# Side-chain replacements in a minibinder against an alpha/beta hydrolase

The target was an alpha/beta superfamily hydrolase from Amycolatopsis methanolica.

Target sequence: MRLTLDGTPIDYQERGDGPPLLLLPGGAGHADIFDGLAAHLADHYRVAAMSSRLVSARQNGDQHPRVYAEDALGLIDALFDEPPAVFGFSAGAITTLDLLARHPERVRLAVVHEPPVAWTKRRG

Starting binder sequence: MPDDEITIRRLTADDPAPRGAEYLAILDVFGVSEPELKAVAIEVAEQPGVYLVNVRPISPDGRVRMTIYPGDEAEAFAAIREARRLVARARRQ

The predicted pose of the binder on its target:
């Protein structure tokens, strides 16, 4: 699915019914990284997984977390009648923290999953 | 199986934290798959007075830290109790 926010296309996937939940992607910016998590949560939540503007509009030069947070706010306004739960992975965790700092009333609850440190690359 | 580790303490000025949080409650866990742990973290964040939950791996042996940011001490103990219950449930799957 696609929403246009002030001329910028934002791709997203939506599934399930219930309280709203927004999933914010890592550095690659693809919402499909959440397919498993969204399937697990869709029985209890109305889940929206956002792709970043990097995926949908590669010619946008601004990569600051504030830009991604404004995209997320636009998607929230278009999709939900109430502040959602927000889950952010990796770069999306930074976006989530920016939302909490600048727009705490727009987020019902927040979960972040920071990037793994070097341990995840050392397999036994 | 290694024991879960719990830390509950008041936040200090040096702790990065969301506004409104006054406590830090940490649960270090083993033996939960990544999708299940993310779902547990969301359910813990639903608990009253929880402002943020941060989940991250902390060692190469698969130990994961769930850091919970509650508004007071009672909420910290309640959130940890619930987190432990949800982790135990997830381990049985």
């Amino acid at each position: 699915m696609r929403l246009t926010l002030d001329g910028t296309p934002i791709d997203y996937q939506e599934r399930g019914d219930g309280p709203p939940l927004l999933l914010l992607p890592g550095g690659a910016g693809h919402a499909d990284i959440f397919d498993g998590l969204a399937a697990h949560l869709a029985d209890h939540y109305r889940v929206a997984a956002m792709s970043s503007r990097l995926v949908s509009a590669r010619q946008n030069g601004d990569q600051h977390p504030r830009v991604y947070a404004e995209d997320a706010l636009g998607l929230i306004d278009a999709l939900f009648d109430e502040p959602p739960a927000v889950f952010g992975f990796s770069a999306g965790a930074i976006t989530t923290l920016d939302l909490l700092a600048r727009h705490p009333e727009r987020v019902r609850l927040a979960v972040v999953h920071e990037p793994p440190v070097a341990w995840t690359k050392r397999r036994g | 199986m290694p024991d879960d580790e719990i830390t509950i303490r008041r936040l200090t000025a040096d702790d990065p934290a969301p506004r409104g949080a006054e406590y830090l409650a940490i649960l270090d866990v083993f033996g939960v798959s990544e999708p299940e742990l993310k779902a547990v973290a969301i359910e813990v964040a639903e608990q009253p007075g929880v402002y943020l939950v941060n989940v991250r791996p902390i060692s190469p042996d698969g130990r994961v830290r769930m850091t919970i940011y509650p508004g007071d001490e009672a909420e910290a103990f309640a959130a940890i109790r619930e987190a432990r219950r949800l982790v135990a449930r997830a381990r049985r799957q």

Every structure and outcome here was computed, with no assay behind any of them.

## The start of helix 1

The first mutant was R19A+P35V. In the starting binder, loop residue Arg19 only grazed the target's Ala101, and Pro35 in helix 1 made similarly light contact with target Leu37. Of the two designs, the mutant was the better predicted binder, and it became the incumbent, the design on which further replacements were made.

Ala19 made no lasting contact, whereas Val35 rested against Gly36, Leu37 and His40 on a target helix. This added packing probably helped, although the two replacements were not tested separately.

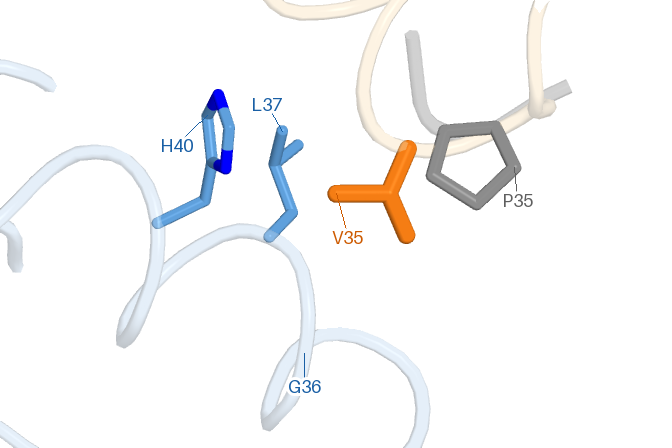
P35V beside target Gly36, Leu37 and His40, with the old side chain gray, the new one orange and target residues blue. Here and below, any dashes link polar atoms that lie close in one sampled model; the text follows the consensus of the predictions, so the two can differ.

## Strand 3 and the end of helix 1

E46D+L52A shortened two side chains. In helix 1, Glu46 formed a hydrogen bond with target Tyr45 and a salt bridge with Arg108, and lay against Leu109. In strand 3, Leu52 sat among target Leu97, Leu100, Ala110, Val112 and Trp119. Next to the incumbent, the mutant was predicted to bind far worse. It could not be placed reliably on the target, and lost polar reach, lost hydrophobic bulk or both could have been responsible.

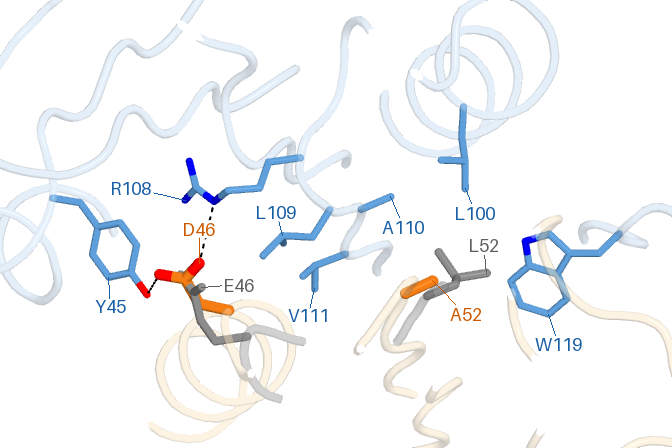
E46D+L52A with target Tyr45, Leu100, Arg108, Leu109 and Trp119.

L52A was then made alone, trimming the leucine in that hydrophobic cluster while retaining the binder's Glu46. Our model estimated that it greatly diminished binding. Again no convincing complex emerged. Alanine's methyl group presumably could not fill the space that leucine had occupied, and this loss sufficed without E46D.

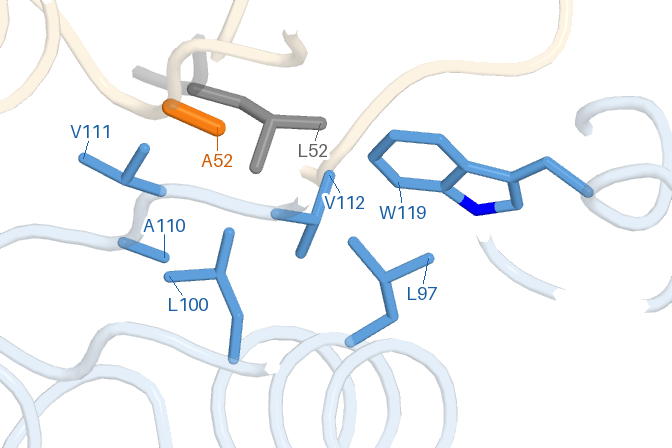
L52A among target Leu97, Leu100, Ala110, Val112 and Trp119.

Y51E+V55A altered the same strand. Tyr51 brushed target Leu100 and Ala110, while Val55 paired its backbone with target Val112 and Glu114 and leaned on His113. The prediction was that the mutant probably bound far less strongly.

Ala55 kept the pairing, and Glu51 added a backbone hydrogen bond to target Ala110. However, position 55 lost its packing against target His113, as did binder Val53 against target Val111. Backbone bonding apparently could not make up for poorer side-chain packing, or perhaps for a charge beside a nonpolar patch.

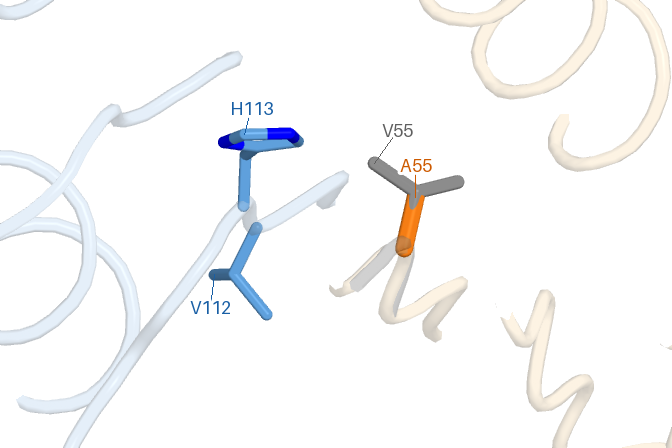
V55A beside target Val112 and His113.

## Around the target's His113

K38H replaced a helix 1 lysine that lay against target Leu37, Phe87 and His113. With this replacement, the binder's engagement was predicted to be enhanced, and the mutant became the incumbent.

His38 kept those neighbors and added a hydrogen bond to target His113. An imidazole ring offers both a flat face and polar nitrogens, which probably suited this partly aromatic site. Elsewhere, binder Pro18 and Tyr69 settled against target Trp119, while Val55 stopped packing against target His113.

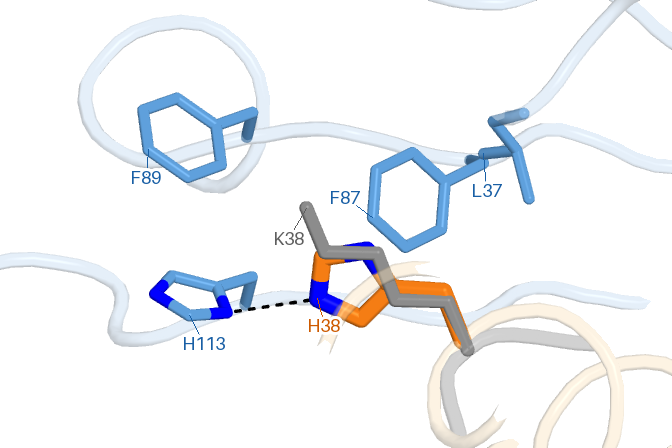
K38H with target Leu37, Phe87, Phe89 and His113.

A17S+V55H changed loop residue Ala17, which skimmed target Trp119, and Val55, still paired with target Val112 and Glu114. Of the incumbent and the mutant, neither was clearly the better predicted binder, so the incumbent stayed.

Ser17 had no lasting contact. His55 preserved the pairing, packed against target Phe87 and His113, and added hydrogen bonds with Val112 and His113. Losses elsewhere may have offset these gains, including the hydrogen bond from binder His38 and some packing by Pro18 and Ile42.

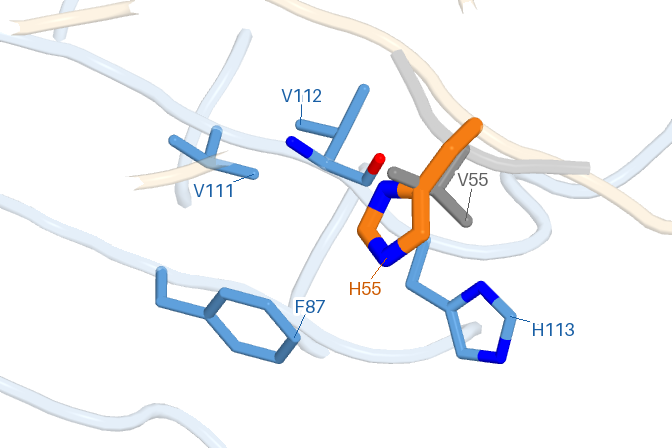
V55H with target Phe87, Val111, Val112 and His113.

## The paired strand and the early turns of helix 1

V35A+V53F shrank the valine facing target Gly36, Leu37 and His40, and enlarged the one whose backbone paired with target Ala110 and Val112. Compared with the incumbent, this mutant had far worse modelled binding. No dependable bound arrangement was found. Alanine may have left a gap, or phenylalanine may have crowded the paired strands.

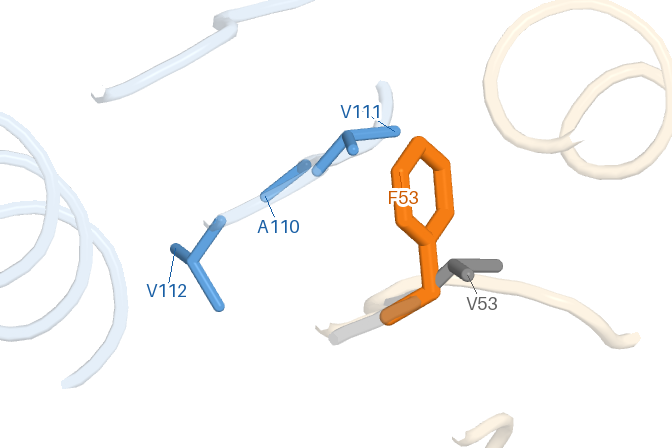
V53F laid onto the incumbent's pose, beside target Ala110, Val111 and Val112.

R9T+E36R replaced Arg9 in strand 1, which had no regular target partner, and Glu36 in helix 1, which just reached target His40. The mutant was expected to bind much less strongly, and its position on the target was uncertain. Such sparse original contacts did not explain the loss.

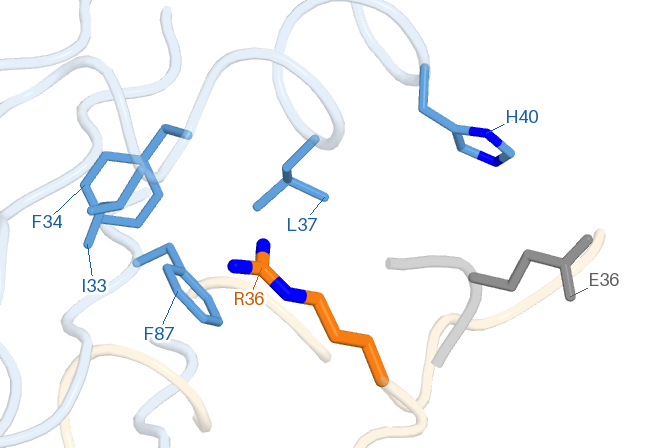
E36R laid onto the incumbent's pose, near target Ile33, Phe34, Leu37 and His40.

In E34K+N54Q, the original Glu34 lightly touched target Phe89 and His113, and Asn54 in strand 3 rested on target Val112. Once the binder took on both replacements, its predicted engagement was severely impaired. With no trustworthy complex to inspect, this mutant alone could not distinguish the effect of the charge reversal from that of the longer amide.

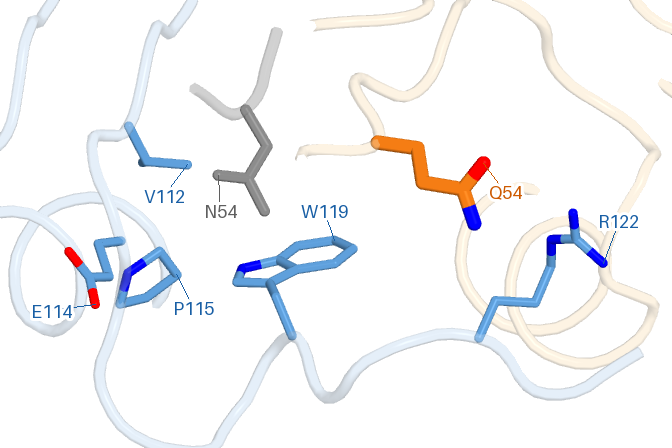
N54Q laid onto the incumbent's pose, with target Val112, Glu114, Pro115 and Trp119.

## The target-facing side of helix 1

R9Y+A45W put aromatic rings in place of Arg9, which lacked a steady contact, and Ala45, which sat against Leu109 on a target strand. Our model estimated a large fall in binding and gave no reliable placement. Tryptophan may have been too bulky for the space between helix and strand, although an effect of R9Y could not be excluded.

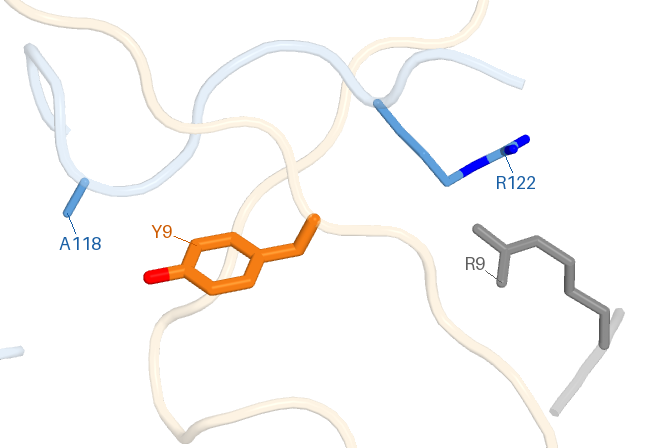
R9Y laid onto the incumbent's pose, near target Ala118 and Arg122.

A39V+A45V enlarged two helix alanines: Ala39, at the fringe of target Leu37, His40 and Leu41, and Ala45, against target Leu109. Of the two designs, the incumbent was by far the better predicted binder. The mutant had no well-defined docking. Valine branches close to the backbone and favors helices less than alanine does, so crowding or a less stable helix was plausible.

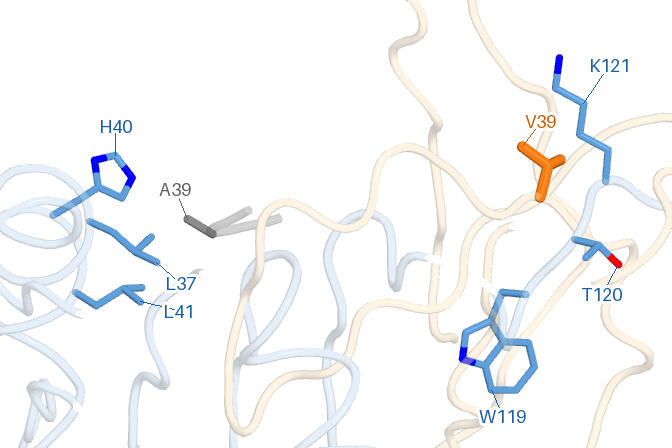
A39V laid onto the incumbent's pose, with target Leu37, His40 and Leu41.

I42K+A45M changed Ile42, which nestled against target Leu21, Tyr45 and Val111, together with the alanine facing target Leu109. Next to the incumbent, the mutant was computed to bind far worse. The binder adopted a different pose, in which neither new side chain held a steady contact. Burying lysine's charge in a hydrophobic patch was probably costly, and methionine's bulk may have contributed.

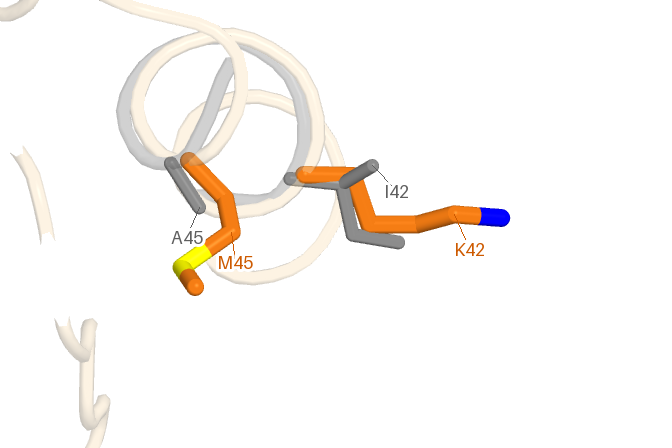
I42K+A45M with the old binder laid onto the new pose, where no target residue is near enough to draw.

E34L+I42A made the glutamate bordering target Phe89 and His113 nonpolar and cut back the isoleucine on target Leu21, Tyr45 and Val111. By prediction, this mutant probably bound far less strongly.

Leu34 packed against target His113, and Ala42 touched target Tyr45 and Phe87 but no longer reached Leu21 or Val111. Binder Pro18, Val35 and His38 also lost some packing. Both mutants at position 42 were consistent with a need for hydrophobic bulk, though neither isolated it.

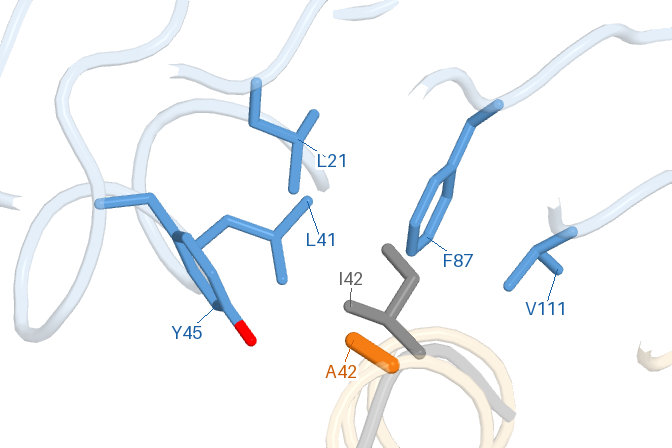
I42A among target Leu21, Leu41, Tyr45, Phe87 and Val111.

A39S added a hydroxyl to the alanine that grazed target Leu37, His40 and Leu41. With this single replacement, engagement was predicted to be greatly impaired, and no credible complex remained. The light contacts did not readily explain so large an effect. Possibly the hydroxyl lost access to water beside the leucines without gaining a hydrogen-bond partner.

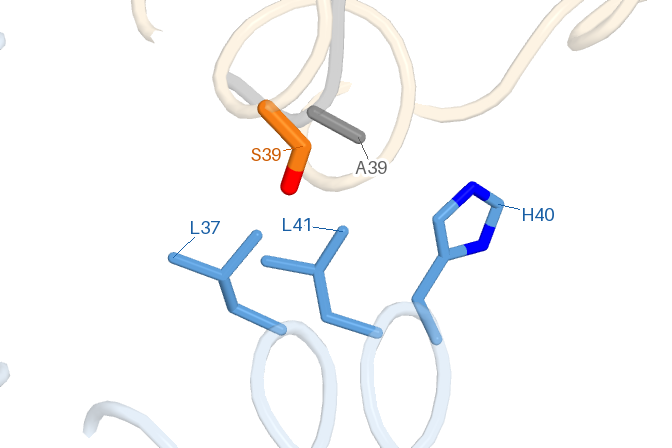
A39S laid onto the incumbent's pose, beside target Leu37, His40 and Leu41.

A45M by itself lengthened the side chain resting on target Leu109. Our model estimated that it sharply diminished binding. Met45 reached target Leu109, Ala110 and Val111, but binder Pro18 and Tyr69 came off target Trp119, and Val35 came off target Gly36. The larger residue seemingly gained local contacts by disturbing how the whole binder sat, a reading that also fitted the tryptophan and valine mutants.

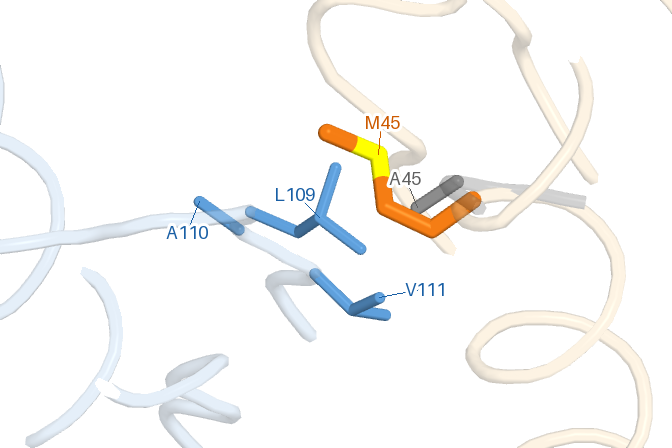
A45M beside target Leu109, Ala110 and Val111.

## The binder's loop and the interface rim

A13V+N54Q combined a replacement at loop residue Ala13, which had no regular contact, with one at Asn54, which lay on target Val112. Of the incumbent and the mutant, the better predicted binder was the mutant, and both replacements were carried forward.

Val13 still lacked a steady partner. Gln54 kept target Val112 and extended to Pro115, while binder Val55 regained its packing against target His113. Glutamine's extra methylene offered a likely explanation, though A13V may have acted indirectly. The result also cast suspicion on E34K in the earlier E34K+N54Q mutant.

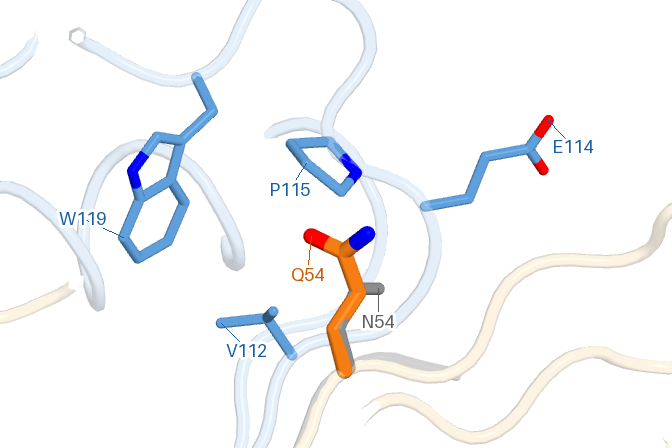
N54Q with target Val112, Glu114, Pro115 and Trp119.

D14E+V35L lengthened loop residue Asp14, which brushed target Lys121, and Val35, seated on target Gly36, Leu37 and His40. Beside the new incumbent, the mutant was predicted to bind far worse and could not be positioned with confidence. Together with V35A+V53F, this suggested that valine was a close fit in size, although both mutants carried a second replacement.

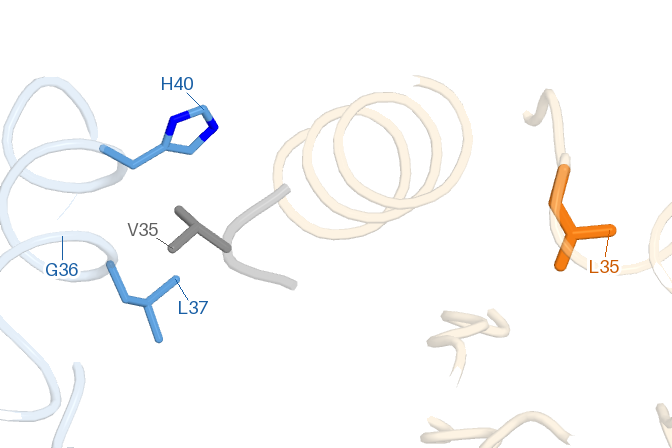
V35L laid onto the incumbent's pose, beside target Gly36, Leu37 and His40.

P18E replaced the loop proline lying against target Trp119. Our model estimated that binding was greatly diminished, and it found no dependable bound arrangement. Proline both restrains a loop and presents a nonpolar ring to tryptophan, and a flexible, charged glutamate probably served neither role.

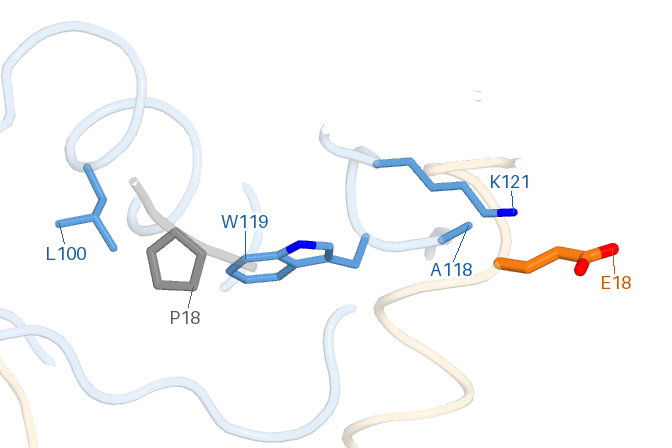
P18E laid onto the incumbent's pose, with target Leu100, Ala118, Trp119 and Lys121.

## The interface as a whole

The best design carried A13V+R19A+P35V+K38H+N54Q. It was predicted to bind far better than the starting design, and its interface was modelled with confidence.

Final binder sequence: MPDDEITIRRLTVDDPAPAGAEYLAILDVFGVSEVELHAVAIEVAEQPGVYLVQVRPISPDGRVRMTIYPGDEAEAFAAIREARRLVARARRQ

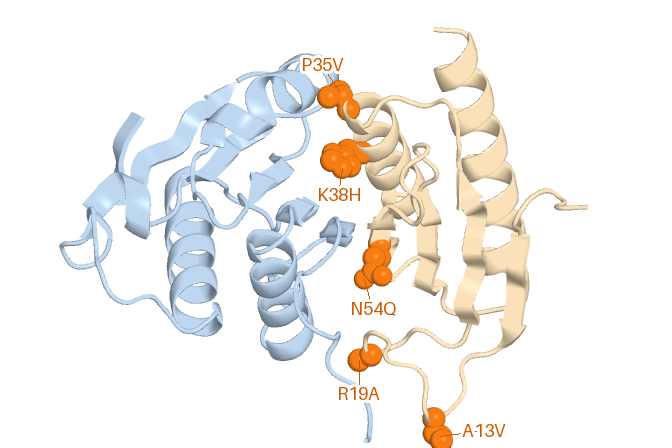
The final complex, with the target pale blue, the binder pale orange and side chains that differ from the start as orange spheres.

The predictions favored a binder that paired one strand with the target and packed a helix alongside it. On the strand, Val53 and Val55 supplied backbone hydrogen bonds to target Ala110, Val112 and Glu114. Position 52 called for a substantial hydrophobic side chain such as leucine, and glutamine at 54 reached target Pro115. In the loop, Pro16 and Pro18 lay against target Trp119.

On the helix, the favored pattern was a compact valine at 35, a histidine at 38 that could hydrogen-bond to target His113, a hydrophobic isoleucine at 42 and alanines at 39 and 45. Glu46 provided polar links to target Tyr45 and Arg108, although its contribution was never isolated.

The clearest things to avoid, each predicted from a single replacement, were trimming the binder's Leu52, making Ala39 polar, enlarging Ala45 and exchanging Pro18 for a charged residue. Paired replacements argued more tentatively against resizing Val35 and against shrinking or charging Ile42.